Scientist: A phenylalanine juts from a helix of this target, a putative pterin-4-alpha-carbinolamine dehydratase from Zhouia amylolytica, and a 64-residue minibinder folds around it.

Target: MSILSEDLIKIKLQELEYWDYIDGALHTSLDFKSFRDAFAMMTRIAFEAEAQNHHPDWSNVYNNLSIKLFTHDAGGVTEKDIKMATSIENIIKGE

Starting binder: GEKTKDEKLADFADKFADKVADNDEISEELKEEFASEAIENGFISEDTDVKALVKALFSFFKKS

This is the structural model for those sequences.
Amino acid sequence: MSILSEDLIKIKLQELEYWDYIDGALHTSLDFKSFRDAFAMMTRIAFEAEAQNHHPDWSNVYNNLSIKLFTHDAGGVTEKDIKMATSIENIIKGE
Amino acid sequence: GEKTKDEKLADFADKFADKVADNDEISEELKEEFASEAIENGFISEDTDVKALVKALFSFFKKS
Repeated sequence: MSILSEDLIKIKLQELEYWDYIDGALHTSLDFKSFRDAFAMMTRIAFEAEAQNHHPDWSNVYNNLSIKLFTHDAGGVTEKDIKMATSIENIIKGE
Repeated sequence: GEKTKDEKLADFADKFADKVADNDEISEELKEEFASEAIENGFISEDTDVKALVKALFSFFKKS
């Protein structure tokens, strides 16, 4: 599994609306109308993470969901992180 | 028409979000119901590390 360069990451993120490259990882912060909506979103993301066998580092405080994607085995951002970020983007957009 | 898999998943997620929001603590029975129904509906496979998934998803809410 190869670490992506910062330049390549930024090119790939140009096609994504919600993700930034910060401190060596992909980050997003999502605000929902309620805790219920945040939990429902987390459930959908959790099932996608299982399907890809690649799990986010995330936290929830009431109606906010913060997600960090990073490949620990590689020590950086890889194609697995980009794929997972893309899948999450599609879930957010209701696609 | 029949609901798509995505529509069924959204309904499933909403159902359990309601159950979690209505409870002060998340019982082991609720976690088992979640996992069993997720497998039954095909949202995850029987090979999934269900214990790890449930731990990751539900342990957030005990802290927040």

Colleague: That is the target's Phe47, flanked by the binder's Leu9, Phe12, Phe34 and Leu53, among others. The site continues past the target's Thr43, Met42, Phe39, Arg36 and Phe35, and takes in a strand carrying Trp58 and Asn60. All structures and binding outcomes here are computed from modelled interfaces, not measured.

Scientist: Take the starting binder as the parent sequence. What do F12I and L53M do?

Colleague: Predicted affinity decreases sharply, and the mutant has no reliable pose. Both original residues touch the target's Phe47, so losing an aromatic ring and adding a flexible methionine may loosen that cluster.

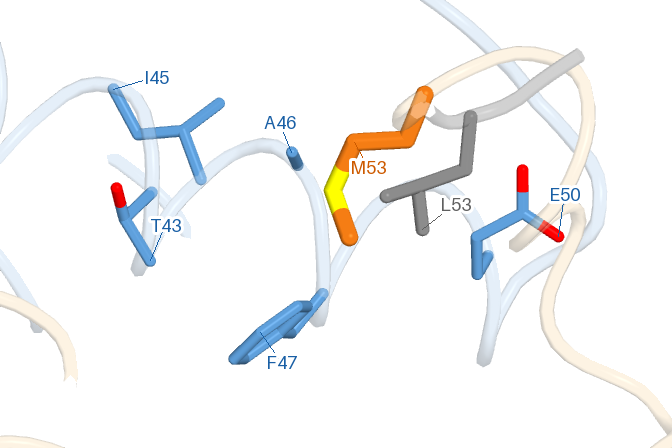
L53M overlaid on the earlier pose near the target's Phe47 and Glu50, with the old side chain gray, the new one orange and target residues blue. Dashes in these pictures mark polar contacts in a single prediction; a bond that most other predictions lack is treated as absent in the text.

Scientist: And D14G with A17Q?

Colleague: This mutant underperforms badly in silico, with no trustworthy placement. The binder's Ala17 nestles against the target's Arg36, Phe39 and Ala40, where glutamine probably lacks room. Glycine may also weaken the first helix.

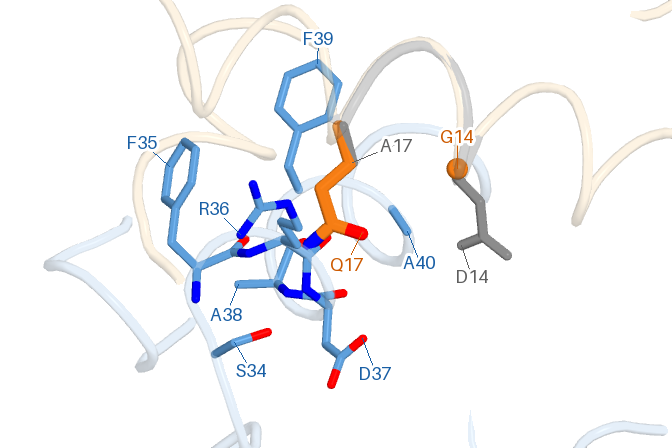
A17Q and D14G overlaid on the earlier pose, near the target's Arg36, Phe39 and Ala40.

Scientist: What about V20T and F61W?

Colleague: The mutant is far less likely to bind, by the model, which cannot dock it with confidence. Both binder positions face the target's Phe35 and Phe39. Threonine brings a hydroxyl to that greasy patch, and tryptophan may overfill it.

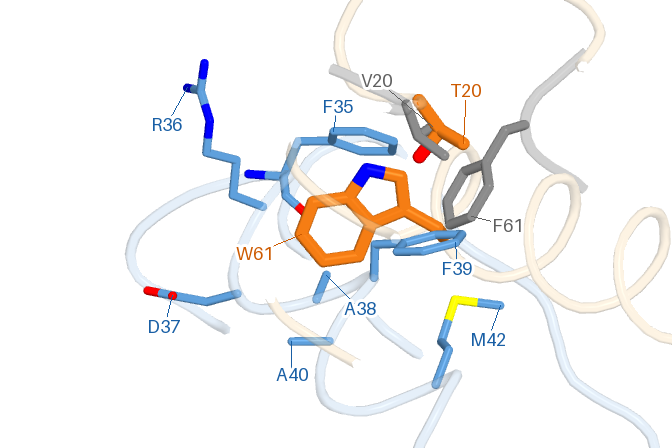
F61W and V20T overlaid on the earlier pose, near the target's Phe35, Phe39 and Met42.

Scientist: How do D22E and D49L fare?

Colleague: Predicted affinity drops steeply, and no convincing pose emerges. The binder's Asp22 forms a salt bridge with the target's Arg36, while its Asp49 makes no lasting contact. Glutamate keeps the charge, so the contacts hardly explain such a loss.

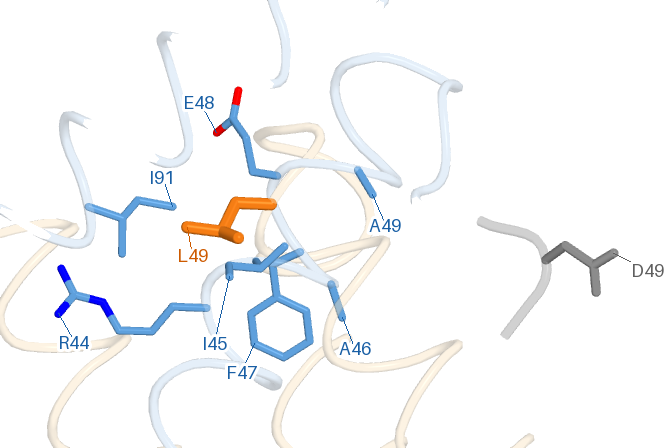
D49L overlaid on the earlier pose, near the target's Ala46 and Phe47.

Scientist: Suppose the binder's tail takes F60I and F61V.

Colleague: That outperforms the parent sequence by a wide margin in silico and replaces it. Ile60 keeps the old packing against the target's Met42, Trp58 and Ser59, while the binder's Val61 covers less, staying on Phe35 and Phe39. The binder's Ile60 and Lys62 now make backbone hydrogen bonds with the target's Asn60. Smaller, beta-branched residues suit an extended chain, which may help the tail pair with that strand.

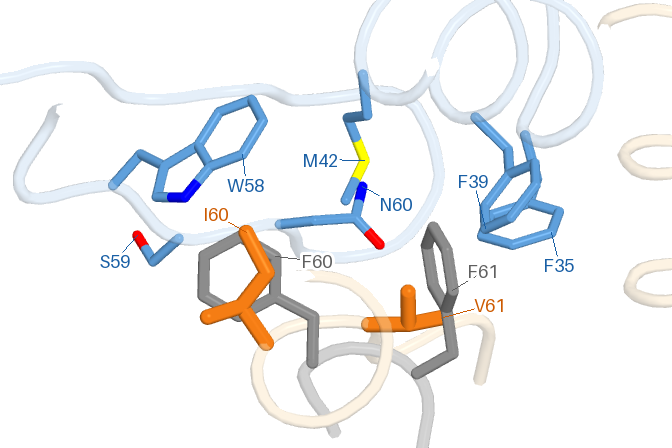
F60I and F61V beside the target's Phe35, Phe39, Met42, Trp58 and Asn60.

Scientist: Then D18E together with I60F?

Colleague: Predicted affinity decreases greatly. Glu18 touches the target's Arg36 without the salt bridge Asp18 made. The restored Phe60 still packs, but the tail's hydrogen bonds to the target's Asn60 disappear. Either loss could matter.

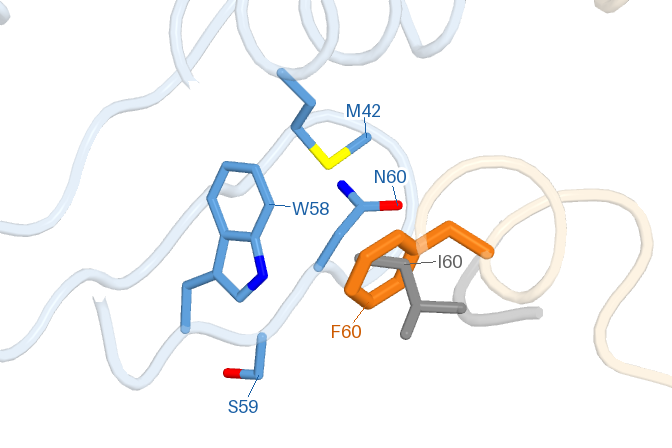
I60F near the target's Met42, Trp58 and Asn60, with the old binder overlaid on the new pose.

Scientist: What happens with A17F and I44M?

Colleague: The mutant falls far behind in silico. The binder shifts: Phe17 trades the target's Ala40 for Phe35, and Val20 loses the target's Phe35 and Phe39. Met44 keeps the target's Phe47 and adds Glu50. As with glutamine, position 17 seems too tight for a large side chain.

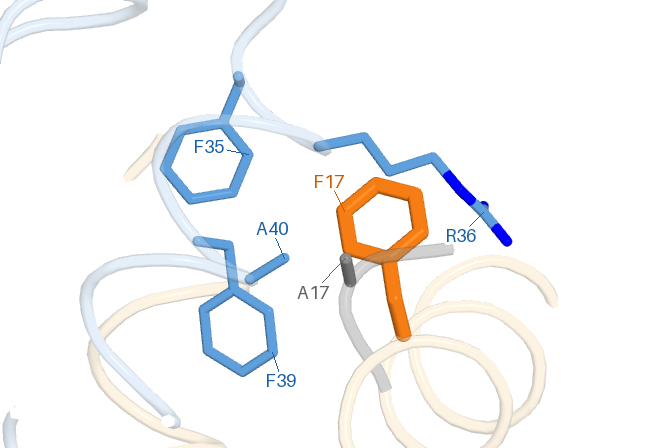
A17F among the target's Phe35, Arg36, Phe39 and Ala40.

Scientist: And F16L, A21D and F34L?

Colleague: By the model, binding becomes much less likely. Leu16 gains packing on the target's Phe39 and Thr43, but Leu34 loses phenylalanine's hold on Thr43 and Phe47. Asp21 gives up the target's Phe35, and the neighboring Asp22 loses its salt bridge, though Asp14 gains one. The lost hydrophobic packing plausibly outweighs the gains.

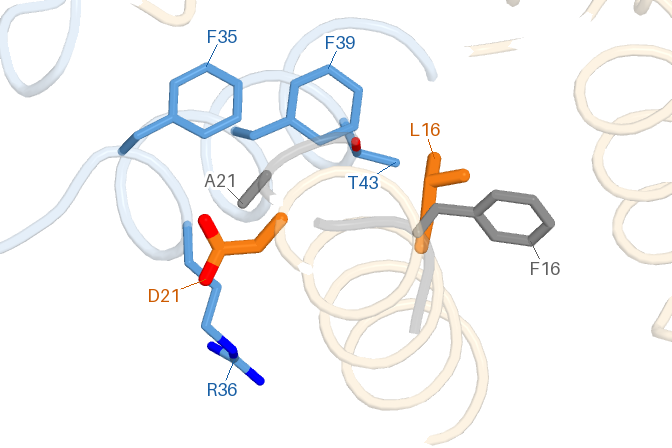
A21D and F16L near the target's Phe35, Arg36, Phe39 and Thr43.

Scientist: What of D22S, L53Y and S64Q?

Colleague: There is a large decrease in predicted affinity. Tyr53 adds packing and backbone-directed hydrogen bonds at the target's Ala46 and Phe47, yet the binder's Leu57 leaves the target's Met42, perhaps displaced by the ring. Ser22 cannot keep the salt bridge, and Gln64 only grazes the target. New hydrogen bonds do not guarantee a better fit.

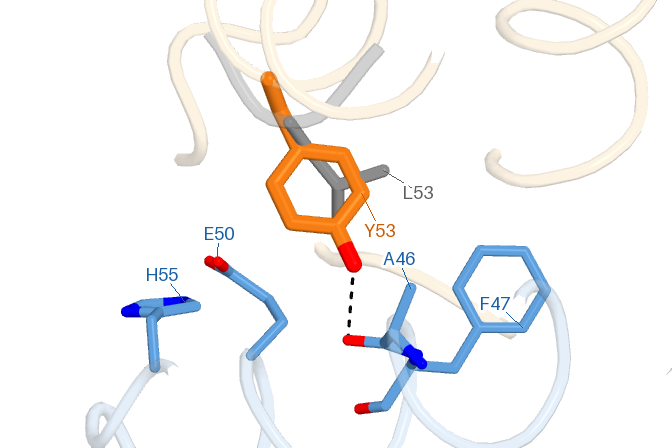
L53Y beside the target's Ala46, Phe47, Glu50 and His55.

Scientist: How about S45D, A56L and I60N?

Colleague: Predicted affinity increases clearly, making this the parent sequence. Ala56 had no stable contact, whereas Leu56 reaches the target's Ala46, His55, Pro56 and Trp58, with a backbone hydrogen bond to Trp58. The binder's Asn60 packs less than isoleucine but keeps the backbone pairing, and its Asp45 stays clear of the target. Leucine filling unused space is the likeliest explanation, though it is never tested alone.

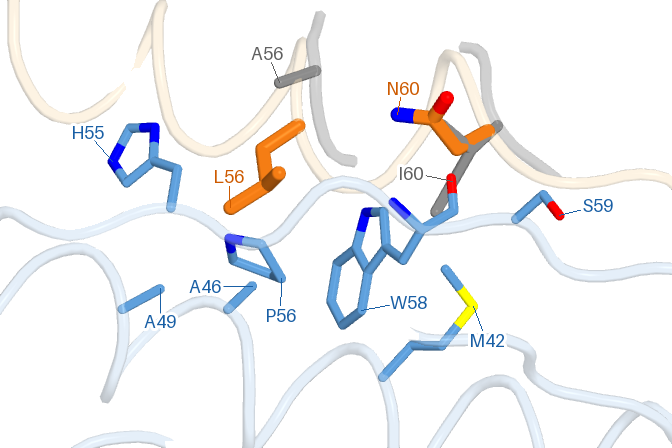
I60N and A56L near the target's Met42, Ala46, His55, Pro56 and Trp58.

Scientist: Next, K5R, D22E and S64Q?

Colleague: Predicted affinity is essentially unchanged, so the parent sequence stays. Position 5 remains off the interface, and position 64 just brushes the target's Tyr62. Glu22 loses the salt bridge to the target's Arg36, but the binder's Asp14 forms one, possibly compensating.

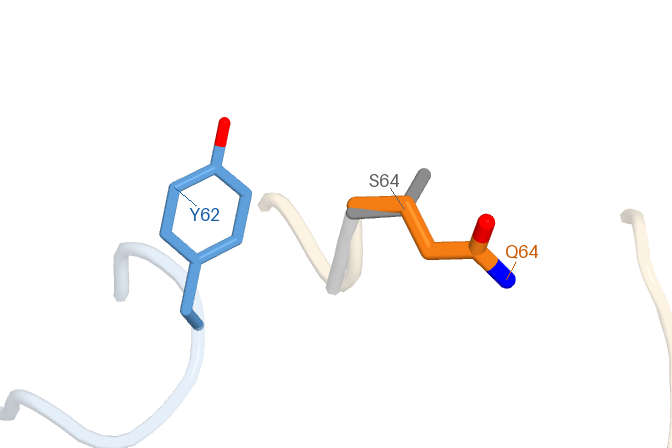
S64Q beside the target's Tyr62.

Scientist: And I39K with S64Q?

Colleague: This one plainly underperforms in silico. The binder's position 39 has no regular target contact before or after, and position 64 still skims the target's Tyr62. The contacts give no explanation, though lysine might disturb the binder's own packing.

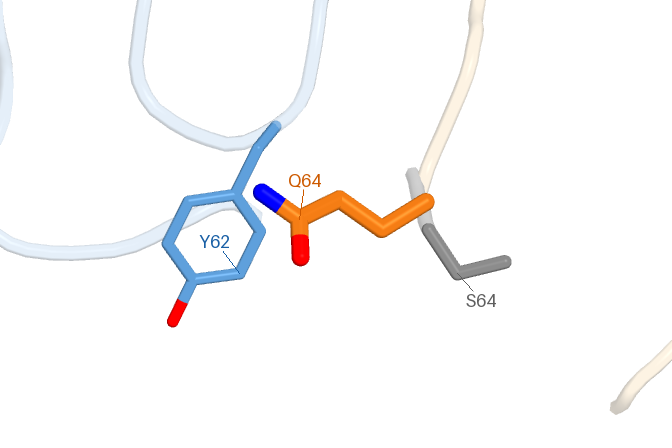
S64Q near the target's Tyr62.

Scientist: What do F16Y, D22E and L53A give?

Colleague: A mutant much less likely to bind, by the model. Ala53 touches the target's Glu50 instead of Ala46 and Phe47. Tyr16, like phenylalanine, scarcely meets the target's Phe39, and Glu22 loses its salt bridge with no replacement. Uncovering Phe47 probably contributes.

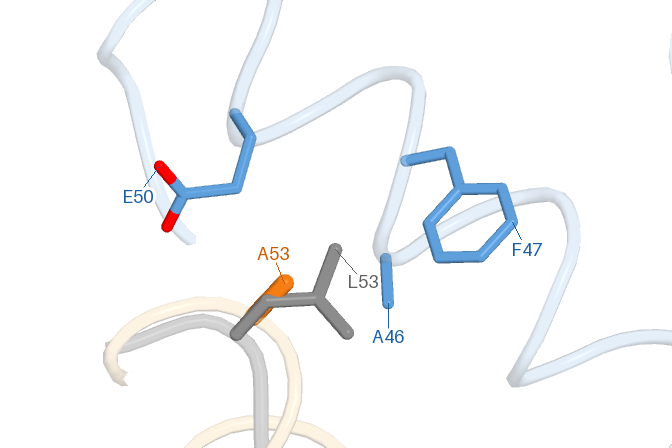
L53A near the target's Ala46, Phe47 and Glu50.

Scientist: And F16Y paired with K63R?

Colleague: Predicted affinity decreases clearly. Tyr16 again only grazes the target's Phe39, and Arg63 rests on its Phe35 as lysine did. Some peripheral contacts rearrange, but none points to a clear cause.

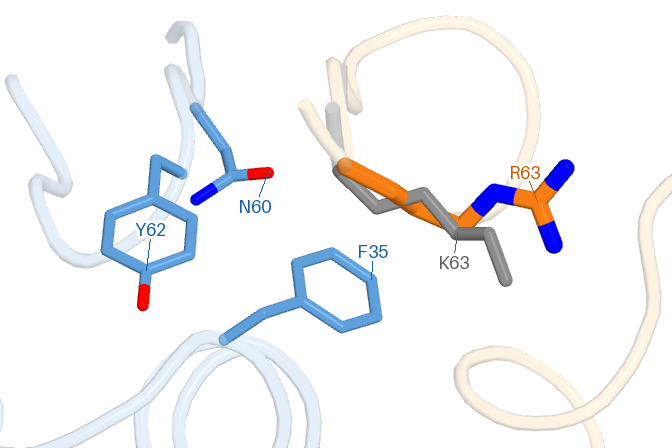
K63R near the target's Phe35, Asn60 and Tyr62.

Scientist: What about A10K and L57V?

Colleague: The mutant underperforms in silico by a clear margin. The binder's Leu57 spans the target's Phe39, Met42 and Thr43, while valine reaches only Phe39. Lys10 makes glancing contact with the target's Arg44 and Glu95. The shorter side chain at 57 probably leaves a gap.

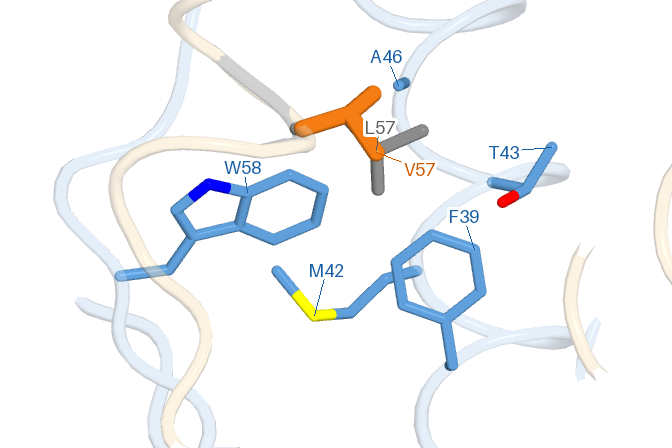
L57V near the target's Phe39, Met42 and Thr43.

Scientist: How do D22E, N23E and S64Q compare?

Colleague: They come out level in silico, and the parent sequence stands. None of the new side chains holds onto the target. Again the binder's Asp14 picks up the target's Arg36 as position 22 lets go, suggesting that this partner can be exchanged.

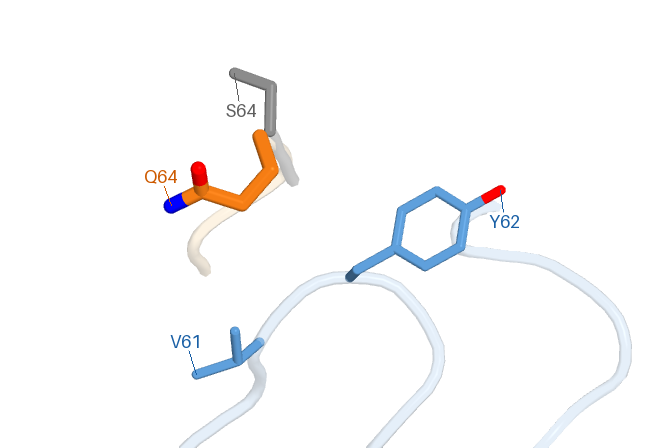
S64Q near the target's Val61 and Tyr62.

Scientist: And S27T with S64Q?

Colleague: That is about as likely to bind, by the model, and is not adopted. Neither new residue engages the target. Since S64Q keeps appearing in neutral mutants, I39K looks the likelier cause of that earlier decline.

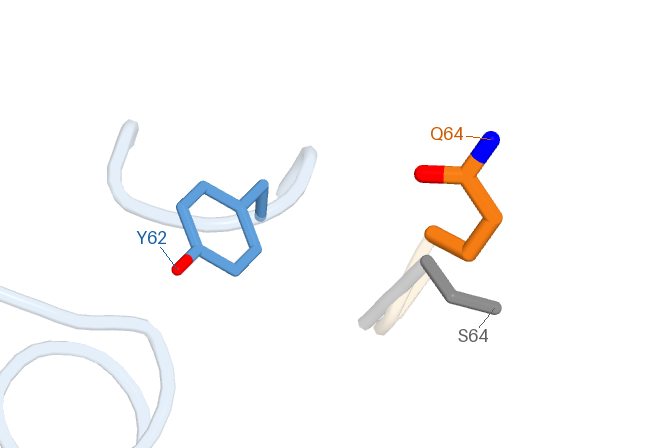
S64Q and the target's Tyr62.

Scientist: What about F34Y, D49E and F58D?

Colleague: Predicted affinity falls heavily, with no dependable pose. Asp58 puts a charge where the binder's phenylalanine met the target's Phe39, and Tyr34 brings a hydroxyl toward its Thr43 and Phe47. Glu49 preserves an acid already close to the target's Glu50. Polar groups in hydrophobic packing are the natural suspects.

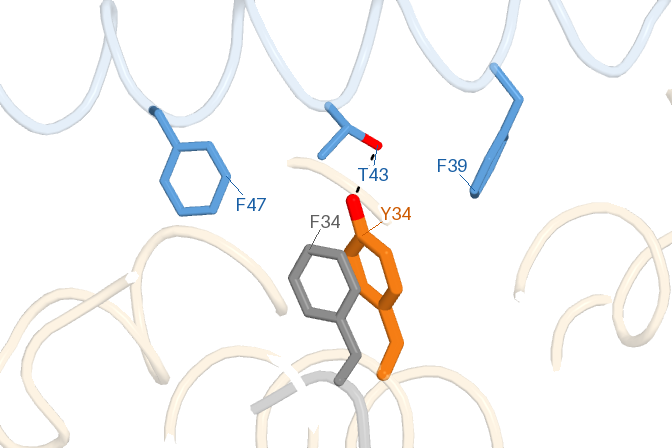
F34Y near the target's Phe39, Thr43 and Phe47.

Scientist: Which design is best overall?

Colleague: The one carrying S45D, A56L, I60N and F61V. It far outperforms the start in silico, and its modelled interface is confident.

Final binder: GEKTKDEKLADFADKFADKVADNDEISEELKEEFASEAIENGFIDEDTDVKALVKLLFSNVKKS

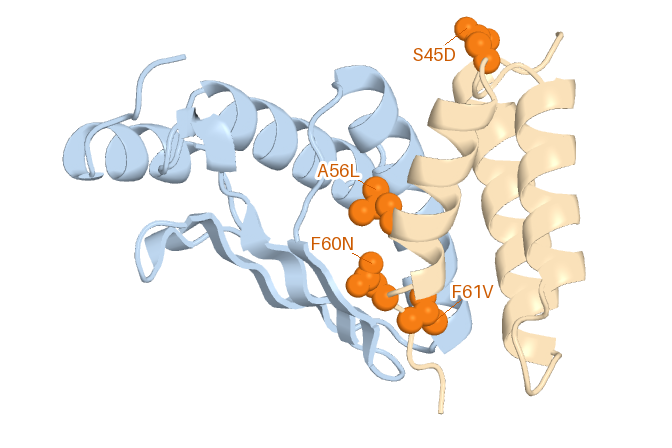
The final complex, with the target pale blue, the binder pale orange and side chains that differ from the start as orange spheres.

Scientist: So what does this target want from a binder?

Colleague: The predictions favor hydrophobic cover along its helix. That means the binder's Phe12, Phe34 and Leu53 around the target's Phe47, and Val20, Leu57, Phe58 and Val61 on the patch around its Phe39. Alanine suits the close approaches at binder positions 13, 17 and 21. The target's Arg36 pairs with the binder's Asp18 and a second aspartate, at 22 or 14.

They also favor leucine at binder position 56, reaching the target's Trp58, and modest side chains at 60 and 61, with the tail's backbone bonded to the target's Asn60. They disfavor bulk at 17, aromatic rings at 60 and 61, shorter side chains at 53 and 57, and polar groups in the hydrophobic patches. Every mutant combines substitutions, so each single-position preference remains an inference.